# Designing a minibinder against a capsid cement protein

The target is a capsid cement protein from an uncultured Agathobaculum species, possibly just one domain of it. The site combines several strands with neighboring loops, and an 86-residue minibinder meets it mainly through four strands of its own.

Target sequence: MNFGNSVNTSPYFQGEAGAAIEDPRGKAVKFSSGQFVLGTANDAVVGIVPITSDQNLQQGDPIDVVWKDMTLALAGGEIAAGDVLACDSNGAMVKASAAGGTIGVAMEAAASGQYFHMIVERGTFTAAG

Starting binder: GRHRHRRYRLRVVVPDDGKLVQQDVYLDSPDNVLEIALAVAAPIVERLRAANGDDDDKPYRLEALAVEIDKKGRRRLVDHNLIRIQ

A model of the two together, with the target as the first chain:
């Protein structure tokens, strides 16, 4: 068994949850009224909640947000390495296809429901011809 | 001393398909957190390989997070690592 390299992505940005969140792990959040809430389809999300987060957050609870560099994220659909990523209706990552916010690129392929590595970098998607 | 009021929590989380396998370990010191995280992760990965019938060369990617927790329950980030085991 080989141990590979590790990447230190510390420090996380820590904020407050703006609503109850049953399971934020690997999902994208947006900043709203001074707090973080789960993103919905093509929202201008600002980061990913790491898989080391607590579950069952209540409004006002601490929430960690990975806003740059590499993280594990939850796939909401079929992902190919290199896909530009947008938030789906559940806060999960999907290949960007509609105009809106994006949050980075996939480093590897994933099926819906799997966790995968991505590079976090906030952006926008504009439909080209 | 002040150190007697502090506890460190190391959380190791290993994705297994769509499930997250989590193990928390409480430590007295922030020293050697990465080495301890690897020691915690290795048997988890071994169990997952056996359960899934995986080849020895299938990589597992995981995260480890160490925080310091004071007597009031406030937490301070100590270390966060993305780890690959093959």
């Amino acid at each position: 068994m080989n141990f590979g390299n590790s990447v230190n992505t510390s420090p996380y940005f820590q904020g407050e949850a703006g609503a109850a969140i049953e399971d934020p792990r690997g999902k994208a959040v947006k900043f709203s009224s001074g707090q973080f809430v789960l993103g919905t389809a093509n929202d201008a999300v600002v980061g990913i909640v790491p898989i080391t987060s607590d579950q069952n957050l209540q409004q006002g609870d601490p929430i960690d947000v990975v806003w740059k560099d590499m993280t594990l994220a939850l796939a909401g659909g079929e992902i190919a390495a290199g896909d530009v990523l947008a938030c789906d209706s559940n806060g999960a990552m999907v290949k960007a296809s509609a105009a809106g916010g994006t949050i980075g690129v996939a480093m590897e392929a994933a099926a819906s429901g799997q966790y995968f590595h991505m590079i976090v970098e906030r952006g926008t998607f504009t439909a080209a011809g | 001393g002040r150190h007697r009021h502090r506890r460190y929590r190391l959380r190791v989380v290993v994705p297994d398909d769509g499930k997250l396998v989590q193990q928390d370990v409480y430590l007295d010191s922030p020293d050697n957190v990465l080495e301890i995280a690897l020691a915690v992760a290795a048997p988890i990965v071994e169990r997952l390989r056996a359960a899934n019938g995986d080849d020895d060369d299938k990589p597992y990617r995981l995260e480890a997070l160490a925080v310091e927790i004071d007597k009031k329950g406030r937490r301070r980030l100590v270390d966060h690592n993305l780890i690959r085991i093959q």

All structures and outcomes here are computed predictions, untested by experiment. Each variant is compared with the template, meaning the best design so far, and every substitution is in the binder.

## Arg11 to Leu

Arg11, on strand 1, lies against target Thr52, hydrogen-bonds to its backbone and forms a salt bridge with target Asp54. Can leucine take its place?

Result: The substitution is predicted to diminish binding greatly, and no reliable complex emerges. Leucine can form neither polar interaction, which probably explains the loss.

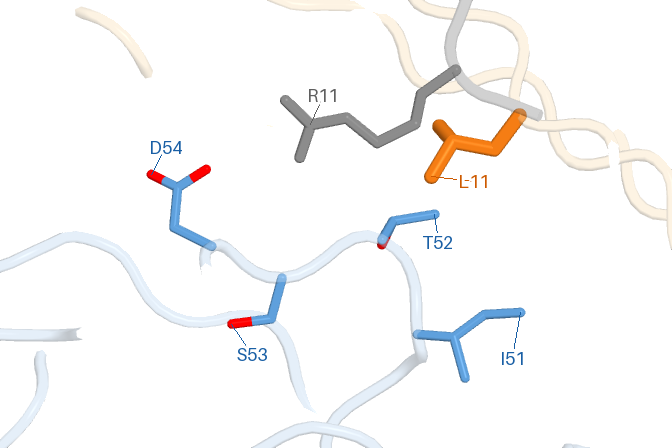
Arg11 to Leu beside target Thr52 and Asp54, with the old side chain gray, the new one orange and target residues blue. Each close-up shows one of several predicted models, with close polar atoms joined by dashes; the description keeps to bonds found in a majority of the models.

## Leu65 to Tyr

Leu65, on strand 3, rests on target Thr52. What does a larger, aromatic side chain do here?

Result: The calculation strongly disfavors it and cannot place the binder with confidence. The ring may be too bulky for the space beside Thr52.

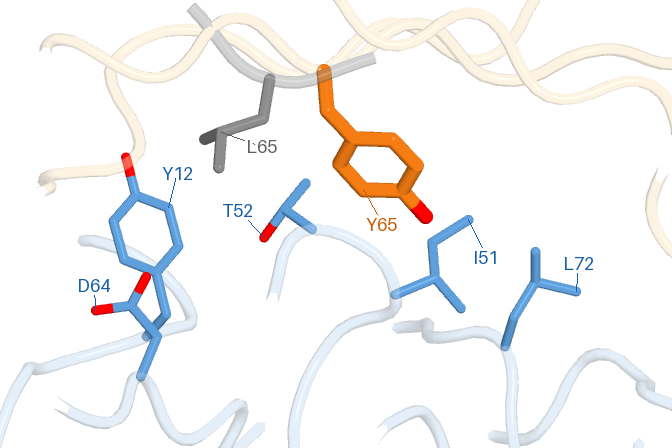
Leu65 to Tyr near target Tyr12, Ile51 and Thr52.

## Asp17 to Tyr, Arg75 to Tyr, His80 to Trp, Ile85 to Tyr

Asp17, in a loop, hydrogen-bonds to target Gln114. On strand 4, Arg75 grazes target Gln14, His80 packs and hydrogen-bonds with target Tyr12, and Ile85 contacts target Phe3. How do four large aromatics fare?

Result: They are expected to hurt badly, leaving no dependable binding mode. Crowding is plausible, but no single substitution can be blamed.

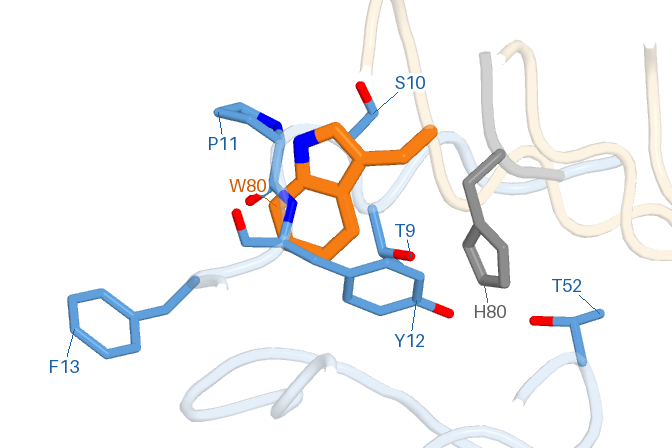
His80 to Trp, overlaid on the template's pose, near target Pro11 and Tyr12.

## Asp17 to Asn, Leu38 to Lys, Arg49 to Tyr, Arg75 to Glu

Asp17 bonds to target Gln114, and Arg75 brushes target Gln14. On helix 1, Leu38 contacts target Phe3 and Arg49 just reaches target Met1. Does reshuffling these charges matter?

Result: The set is predicted to be harmless but no improvement, so the template stays. Asn17 loses the hydrogen bond, Lys38 still meets Phe3, and Tyr49 and Glu75 make no lasting contact. Binder Arg61 and Leu82 gain packing on target Leu72, as does binder Val45 on Met1, perhaps offsetting the losses.

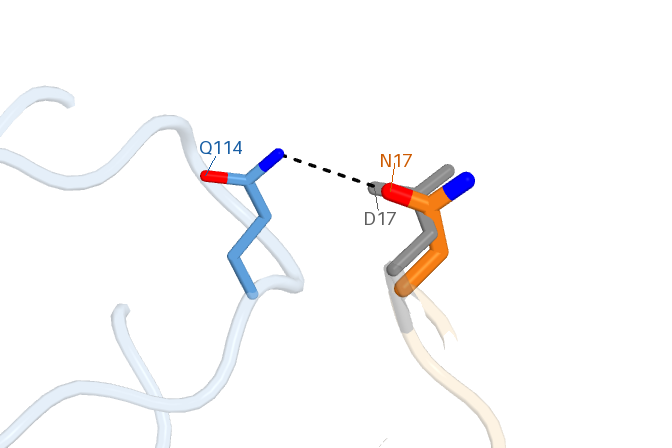
Asp17 to Asn beside target Gln114.

## Leu20 to Ile, Gln22 to Leu, Ala42 to Trp, Leu82 to Glu

On strand 2, Leu20 sits against target Arg25, Ile51 and Tyr115, while Gln22 skims Arg25. Ala42, on helix 1, touches target Phe3. Leu82, on strand 4, contacts target Met70 and pairs its backbone with target Val7. What follows from replacing all four?

Result: The variant is far inferior by the score, with no trustworthy pose. A charge beside nonpolar Met70 is one suspect, and the bulk of Trp42 another.

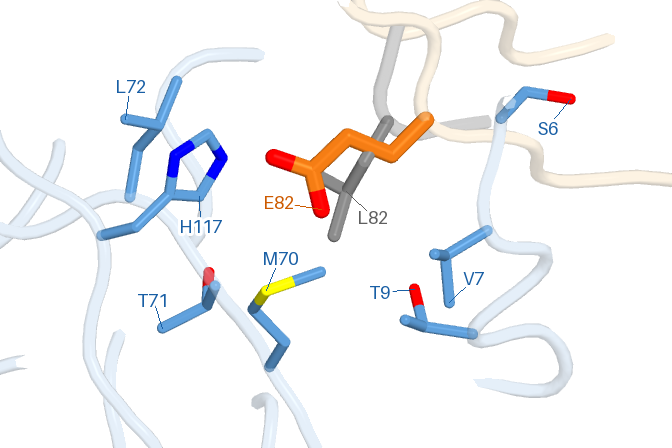
Leu82 to Glu, overlaid on the template's pose, near target Val7, Met70 and Leu72.

## Pro15 to Leu, Leu20 to Ile, Gln22 to Leu, Leu65 to Pro

Pro15, on strand 1, nestles against target Ile51, Leu72 and Tyr115. Leu20 shares that patch, Gln22 lightly touches target Arg25, and Leu65 meets target Thr52. Can other nonpolar residues serve?

Result: This combination is predicted to be very harmful, and its placement is uncertain. Proline lacks a backbone NH and may disrupt strand 3, though reshaping the patch at positions 15 and 20 could also contribute.

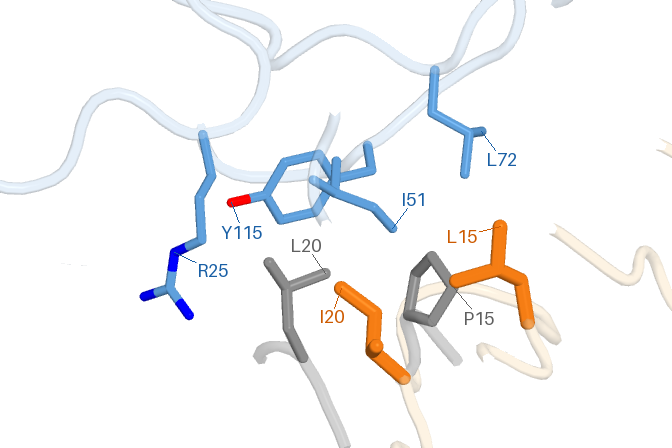
Leu20 to Ile and Pro15 to Leu among target Arg25, Ile51, Leu72 and Tyr115.

## Arg9 to Ile

Arg9, on strand 1, makes only glancing contact with target Asp54. Is its charge needed?

Result: The calculation is indifferent, and the template is kept. Ile9 has no steady contact, and binder Ala42 loses target Phe3. Arg11 already pairs with Asp54, which probably makes Arg9 dispensable.

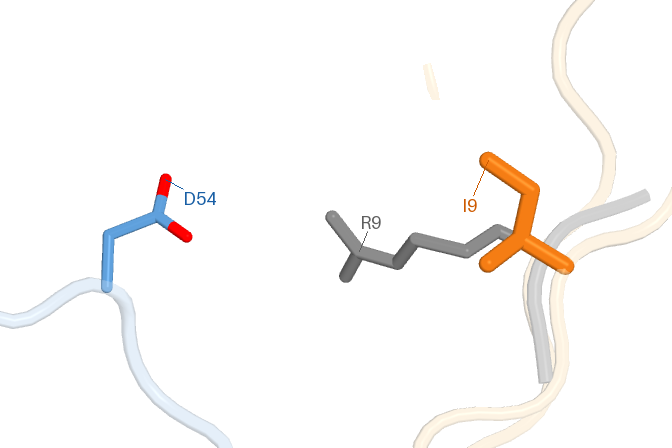
Arg9 to Ile near target Asp54.

## Leu77 to Ile

Leu77, on strand 4, scarcely reaches target Tyr12. Does moving its branch point make a difference?

Result: Isoleucine is predicted to boost binding, and this variant becomes the template. Ile77 packs against target Tyr12 and Gln14, and binder Arg61 gains contact with target Leu72. Branching next to the backbone suits a strand and seems to bring the side chain closer to the target.

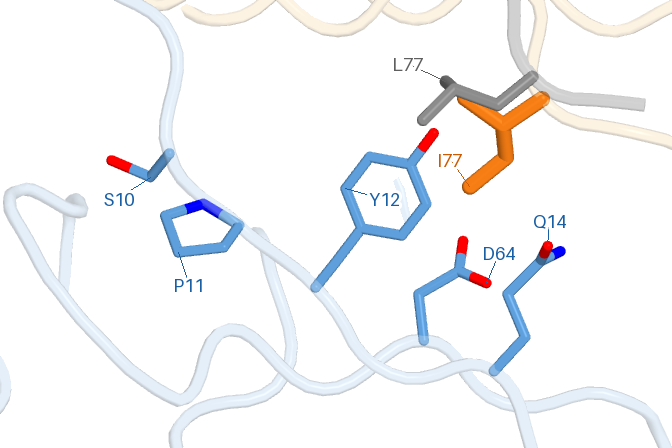
Leu77 to Ile beside target Tyr12 and Gln14.

## Val13 to Ile

Val13, on strand 1, fits against target Ile51 and Thr52. What does one more carbon do?

Result: It is expected to hurt considerably. Ile13 keeps both contacts and binder Arg75 gains a salt bridge to target Asp54, but binder Pro15 loses target Tyr115, and binder Arg61 loses packing on target Leu72 and Glu108. The extra bulk may act as a wedge in a snug spot.

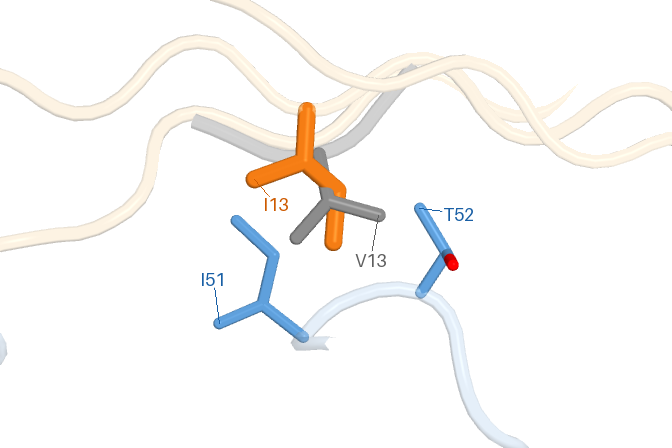
Val13 to Ile against target Ile51 and Thr52.

## Glu63 to Arg

Glu63, on strand 3, lies against target Ile51 and Leu72 and hydrogen-bonds to the Leu72 backbone. How is a charge reversal received?

Result: It is heavily disfavored by the calculation. Arg63 still touches Ile51 but leaves Leu72, bonding instead to target Ser10 and the Met70 backbone. Despite some new contacts elsewhere, binder Pro15 loses target Ile51 and Tyr115, and binder Asp17 loses target Gln114. The long, charged side chain probably shifts the binder off the nonpolar patch.

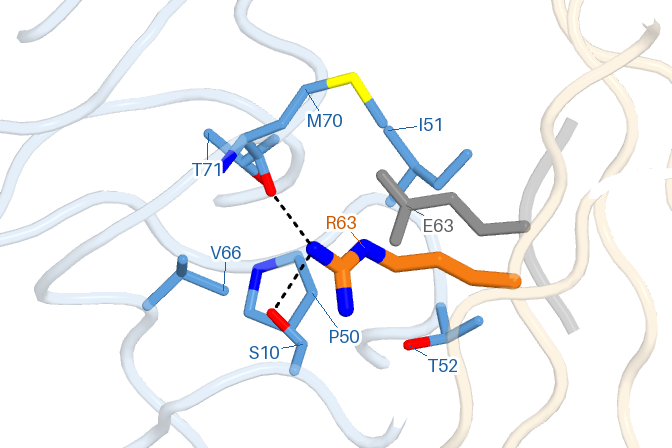
Glu63 to Arg among target Ser10, Ile51 and Met70.

## Leu82 to Thr

In the current template, Leu82 contacts target Asn8, Met70, Thr71 and His117, and its backbone bonds to that of Asn8. Will a smaller, polar residue do?

Result: Threonine is predicted to diminish binding. The backbone bond survives but the packing disappears, suggesting that threonine is too short for this space. Binder Pro15 and Arg61 also lose some packing, and a few new contacts evidently fail to compensate.

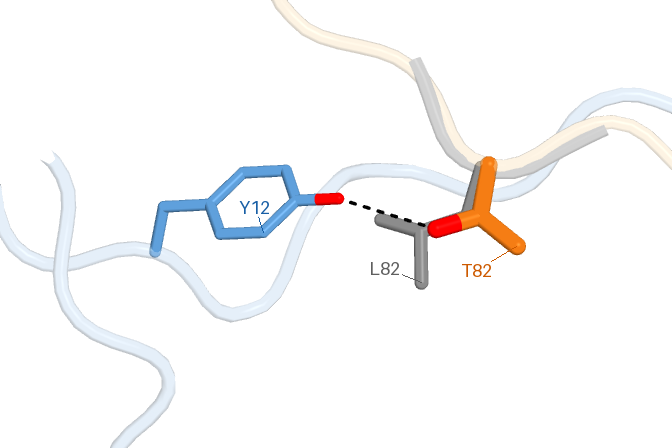
Leu82 to Thr, with the template overlaid on the variant's pose, and target Tyr12.

## Arg9 to Phe, Asp17 to Glu, Glu63 to Tyr, Leu65 to Phe

Arg9 grazes target Asp54, Asp17 bonds to target Gln114, Glu63 meets target Ile51 and Leu72, and Leu65 rests on target Thr52. What comes of three rings and a longer acid?

Result: The variant ranks far below the template by the score and yields no convincing complex. Rings at 63 and 65 may overfill the interface, echoing Leu65 to Tyr, although neither is tested alone.

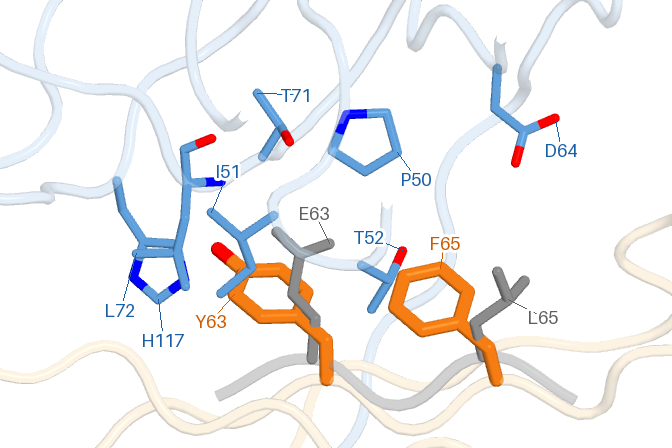
Glu63 to Tyr and Leu65 to Phe, overlaid on the template's pose, near target Ile51, Thr52 and Leu72.

## Leu20 to Tyr, Leu65 to Ile, Leu82 to Pro, Arg84 to Lys

Leu20 contacts target Arg25, Ile51 and Tyr115, and Leu65 contacts target Thr52. Leu82 packs around target Met70, and the backbones of Leu82 and Arg84 pair with target Asn8 and Ser6, respectively. How does this set compare?

Result: A steep drop in binding is predicted, with no settled pose. Pro82 could disturb the backbone pairing, but two other packing leucines change as well.

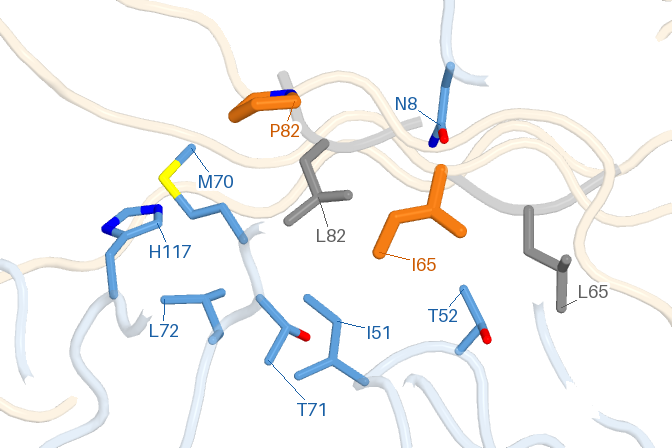
Leu82 to Pro and Leu65 to Ile near target Asn8, Thr52 and Met70.

## Leu38 to Ile

Leu38, on helix 1, has no steady target contact in the current template. Does its shape count?

Result: The substitution is predicted to be harmless, with no real gain, and is not carried forward. Ile38 only brushes target Asn5, consistent with a peripheral position.

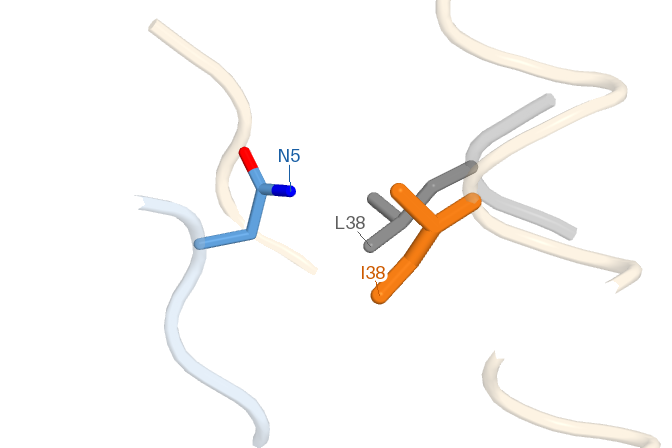
Leu38 to Ile near target Asn5.

## Val13 to Pro, Arg61 to Ile, Arg75 to Leu, Gln86 to Ile

Val13 meets target Ile51 and Thr52. Arg61, on strand 3, contacts target Leu72, hydrogen-bonds to target His117 and forms a salt bridge with target Glu108. Arg75 now pairs with target Asp64, and terminal Gln86 skims target Asn5. What does a more hydrophobic face achieve?

Result: The calculation strongly disfavors it and finds no reliable arrangement. Removing two salt bridges and putting proline into strand 1 are both plausible causes.

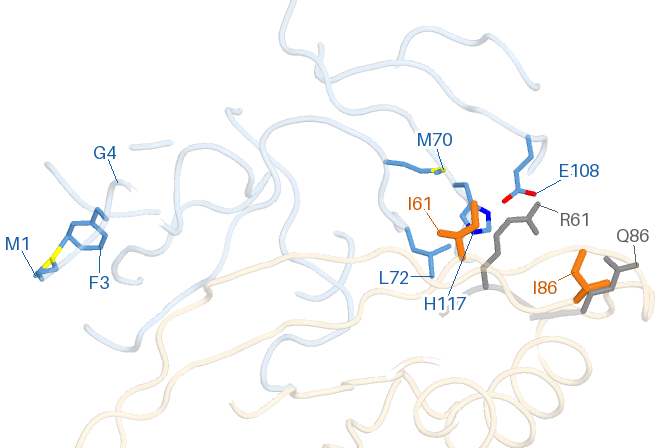
Arg61 to Ile and Gln86 to Ile with target Phe3, Leu72, Glu108 and His117.

## Arg11 to Glu, Leu38 to Phe, Leu82 to Phe, Ile83 to Leu

Arg11 engages target Thr52 and Asp54, while Leu38 has no stable partner. Leu82 packs around target Met70, and its neighbor Ile83 touches target Val7. What is the combined effect?

Result: These substitutions are expected to hurt severely, and the binder's position becomes uncertain. Glu11 would probably repel Asp54, in keeping with Arg11 to Leu, though the other changes may add to the damage.

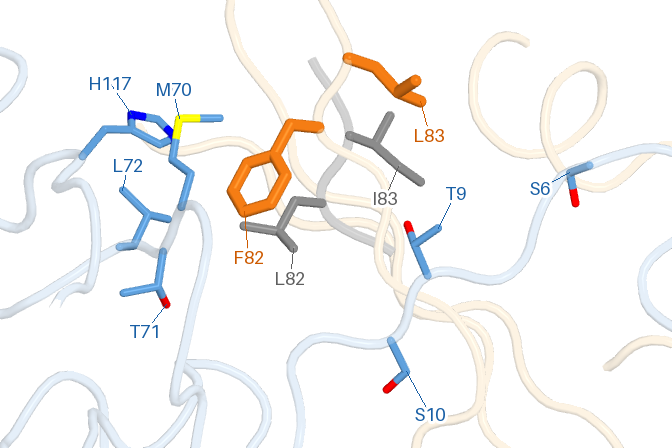
Leu82 to Phe and Ile83 to Leu near target Met70, Thr71 and His117.

## Glu46 to Asp, Leu62 to Met, Glu63 to Met, Asn81 to His

Glu46, on helix 1, now has no steady contact. On strand 3, Leu62 grazes target Leu72, while Glu63 packs against target Ile51 and Leu72 and bonds to the Leu72 backbone. Asn81, on strand 4, touches target Val7. Where does this variant land?

Result: It is superior by the score and becomes the template. Met63 keeps the packing without the hydrogen bond, and the other three new residues make no lasting contact. Binder Leu65, Arg75 and His80 gain packing on target Tyr12, Pro62 and Pro11, respectively, while some contacts go, including Leu82's backbone bond. Uncharged, flexible methionine plausibly suits the nonpolar patch, but its contribution is not isolated.

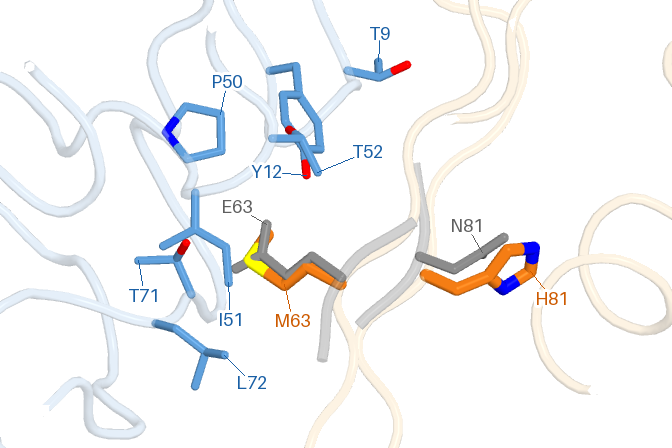
Glu63 to Met and Asn81 to His near target Tyr12, Ile51 and Leu72.

## The resulting design

The best design combines Leu77 to Ile with Glu46 to Asp, Leu62 to Met, Glu63 to Met and Asn81 to His. It is far superior to the start by the score, and its interface is predicted with confidence.

Final binder: GRHRHRRYRLRVVVPDDGKLVQQDVYLDSPDNVLEIALAVAAPIVDRLRAANGDDDDKPYRMMALAVEIDKKGRRRIVDHHLIRIQ

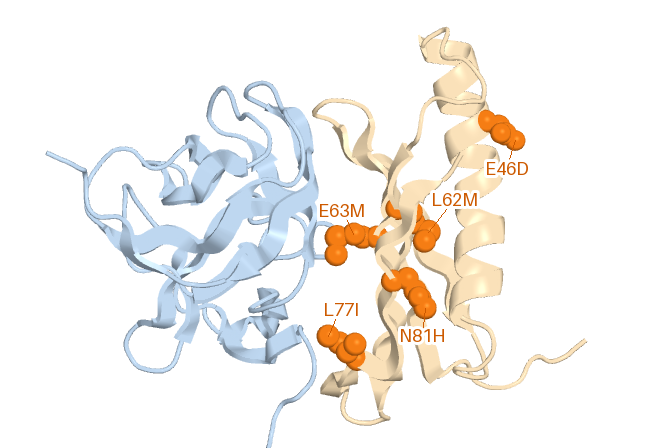
The final complex, with the target pale blue, the binder pale orange and side chains that differ from the start as orange spheres.

## What this target wants

The predictions favor closely fitted nonpolar side chains over target Ile51, Thr52, Leu72 and Tyr115. The binder supplies Val13, Pro15, Leu20, Met63 and Leu65, with the clearest evidence for keeping position 13 small and position 65 free of a bulky ring. Binder Leu82 covers target Met70, Thr71, Leu72 and His117, while Ile77 and His80 rest on target Tyr12.

Around this center, the models favor arginines facing acids: binder Arg11 with target Asp54 above all, joined by Arg61 with Glu108 and Arg75 with Asp64. Binder positions 9 and 38 appear tolerant.

The calculations argue against removing Arg11's charge, placing arginine at 63 or shrinking Leu82 to threonine. Strand prolines and clusters of new aromatics also look risky, though that evidence comes only from combined substitutions.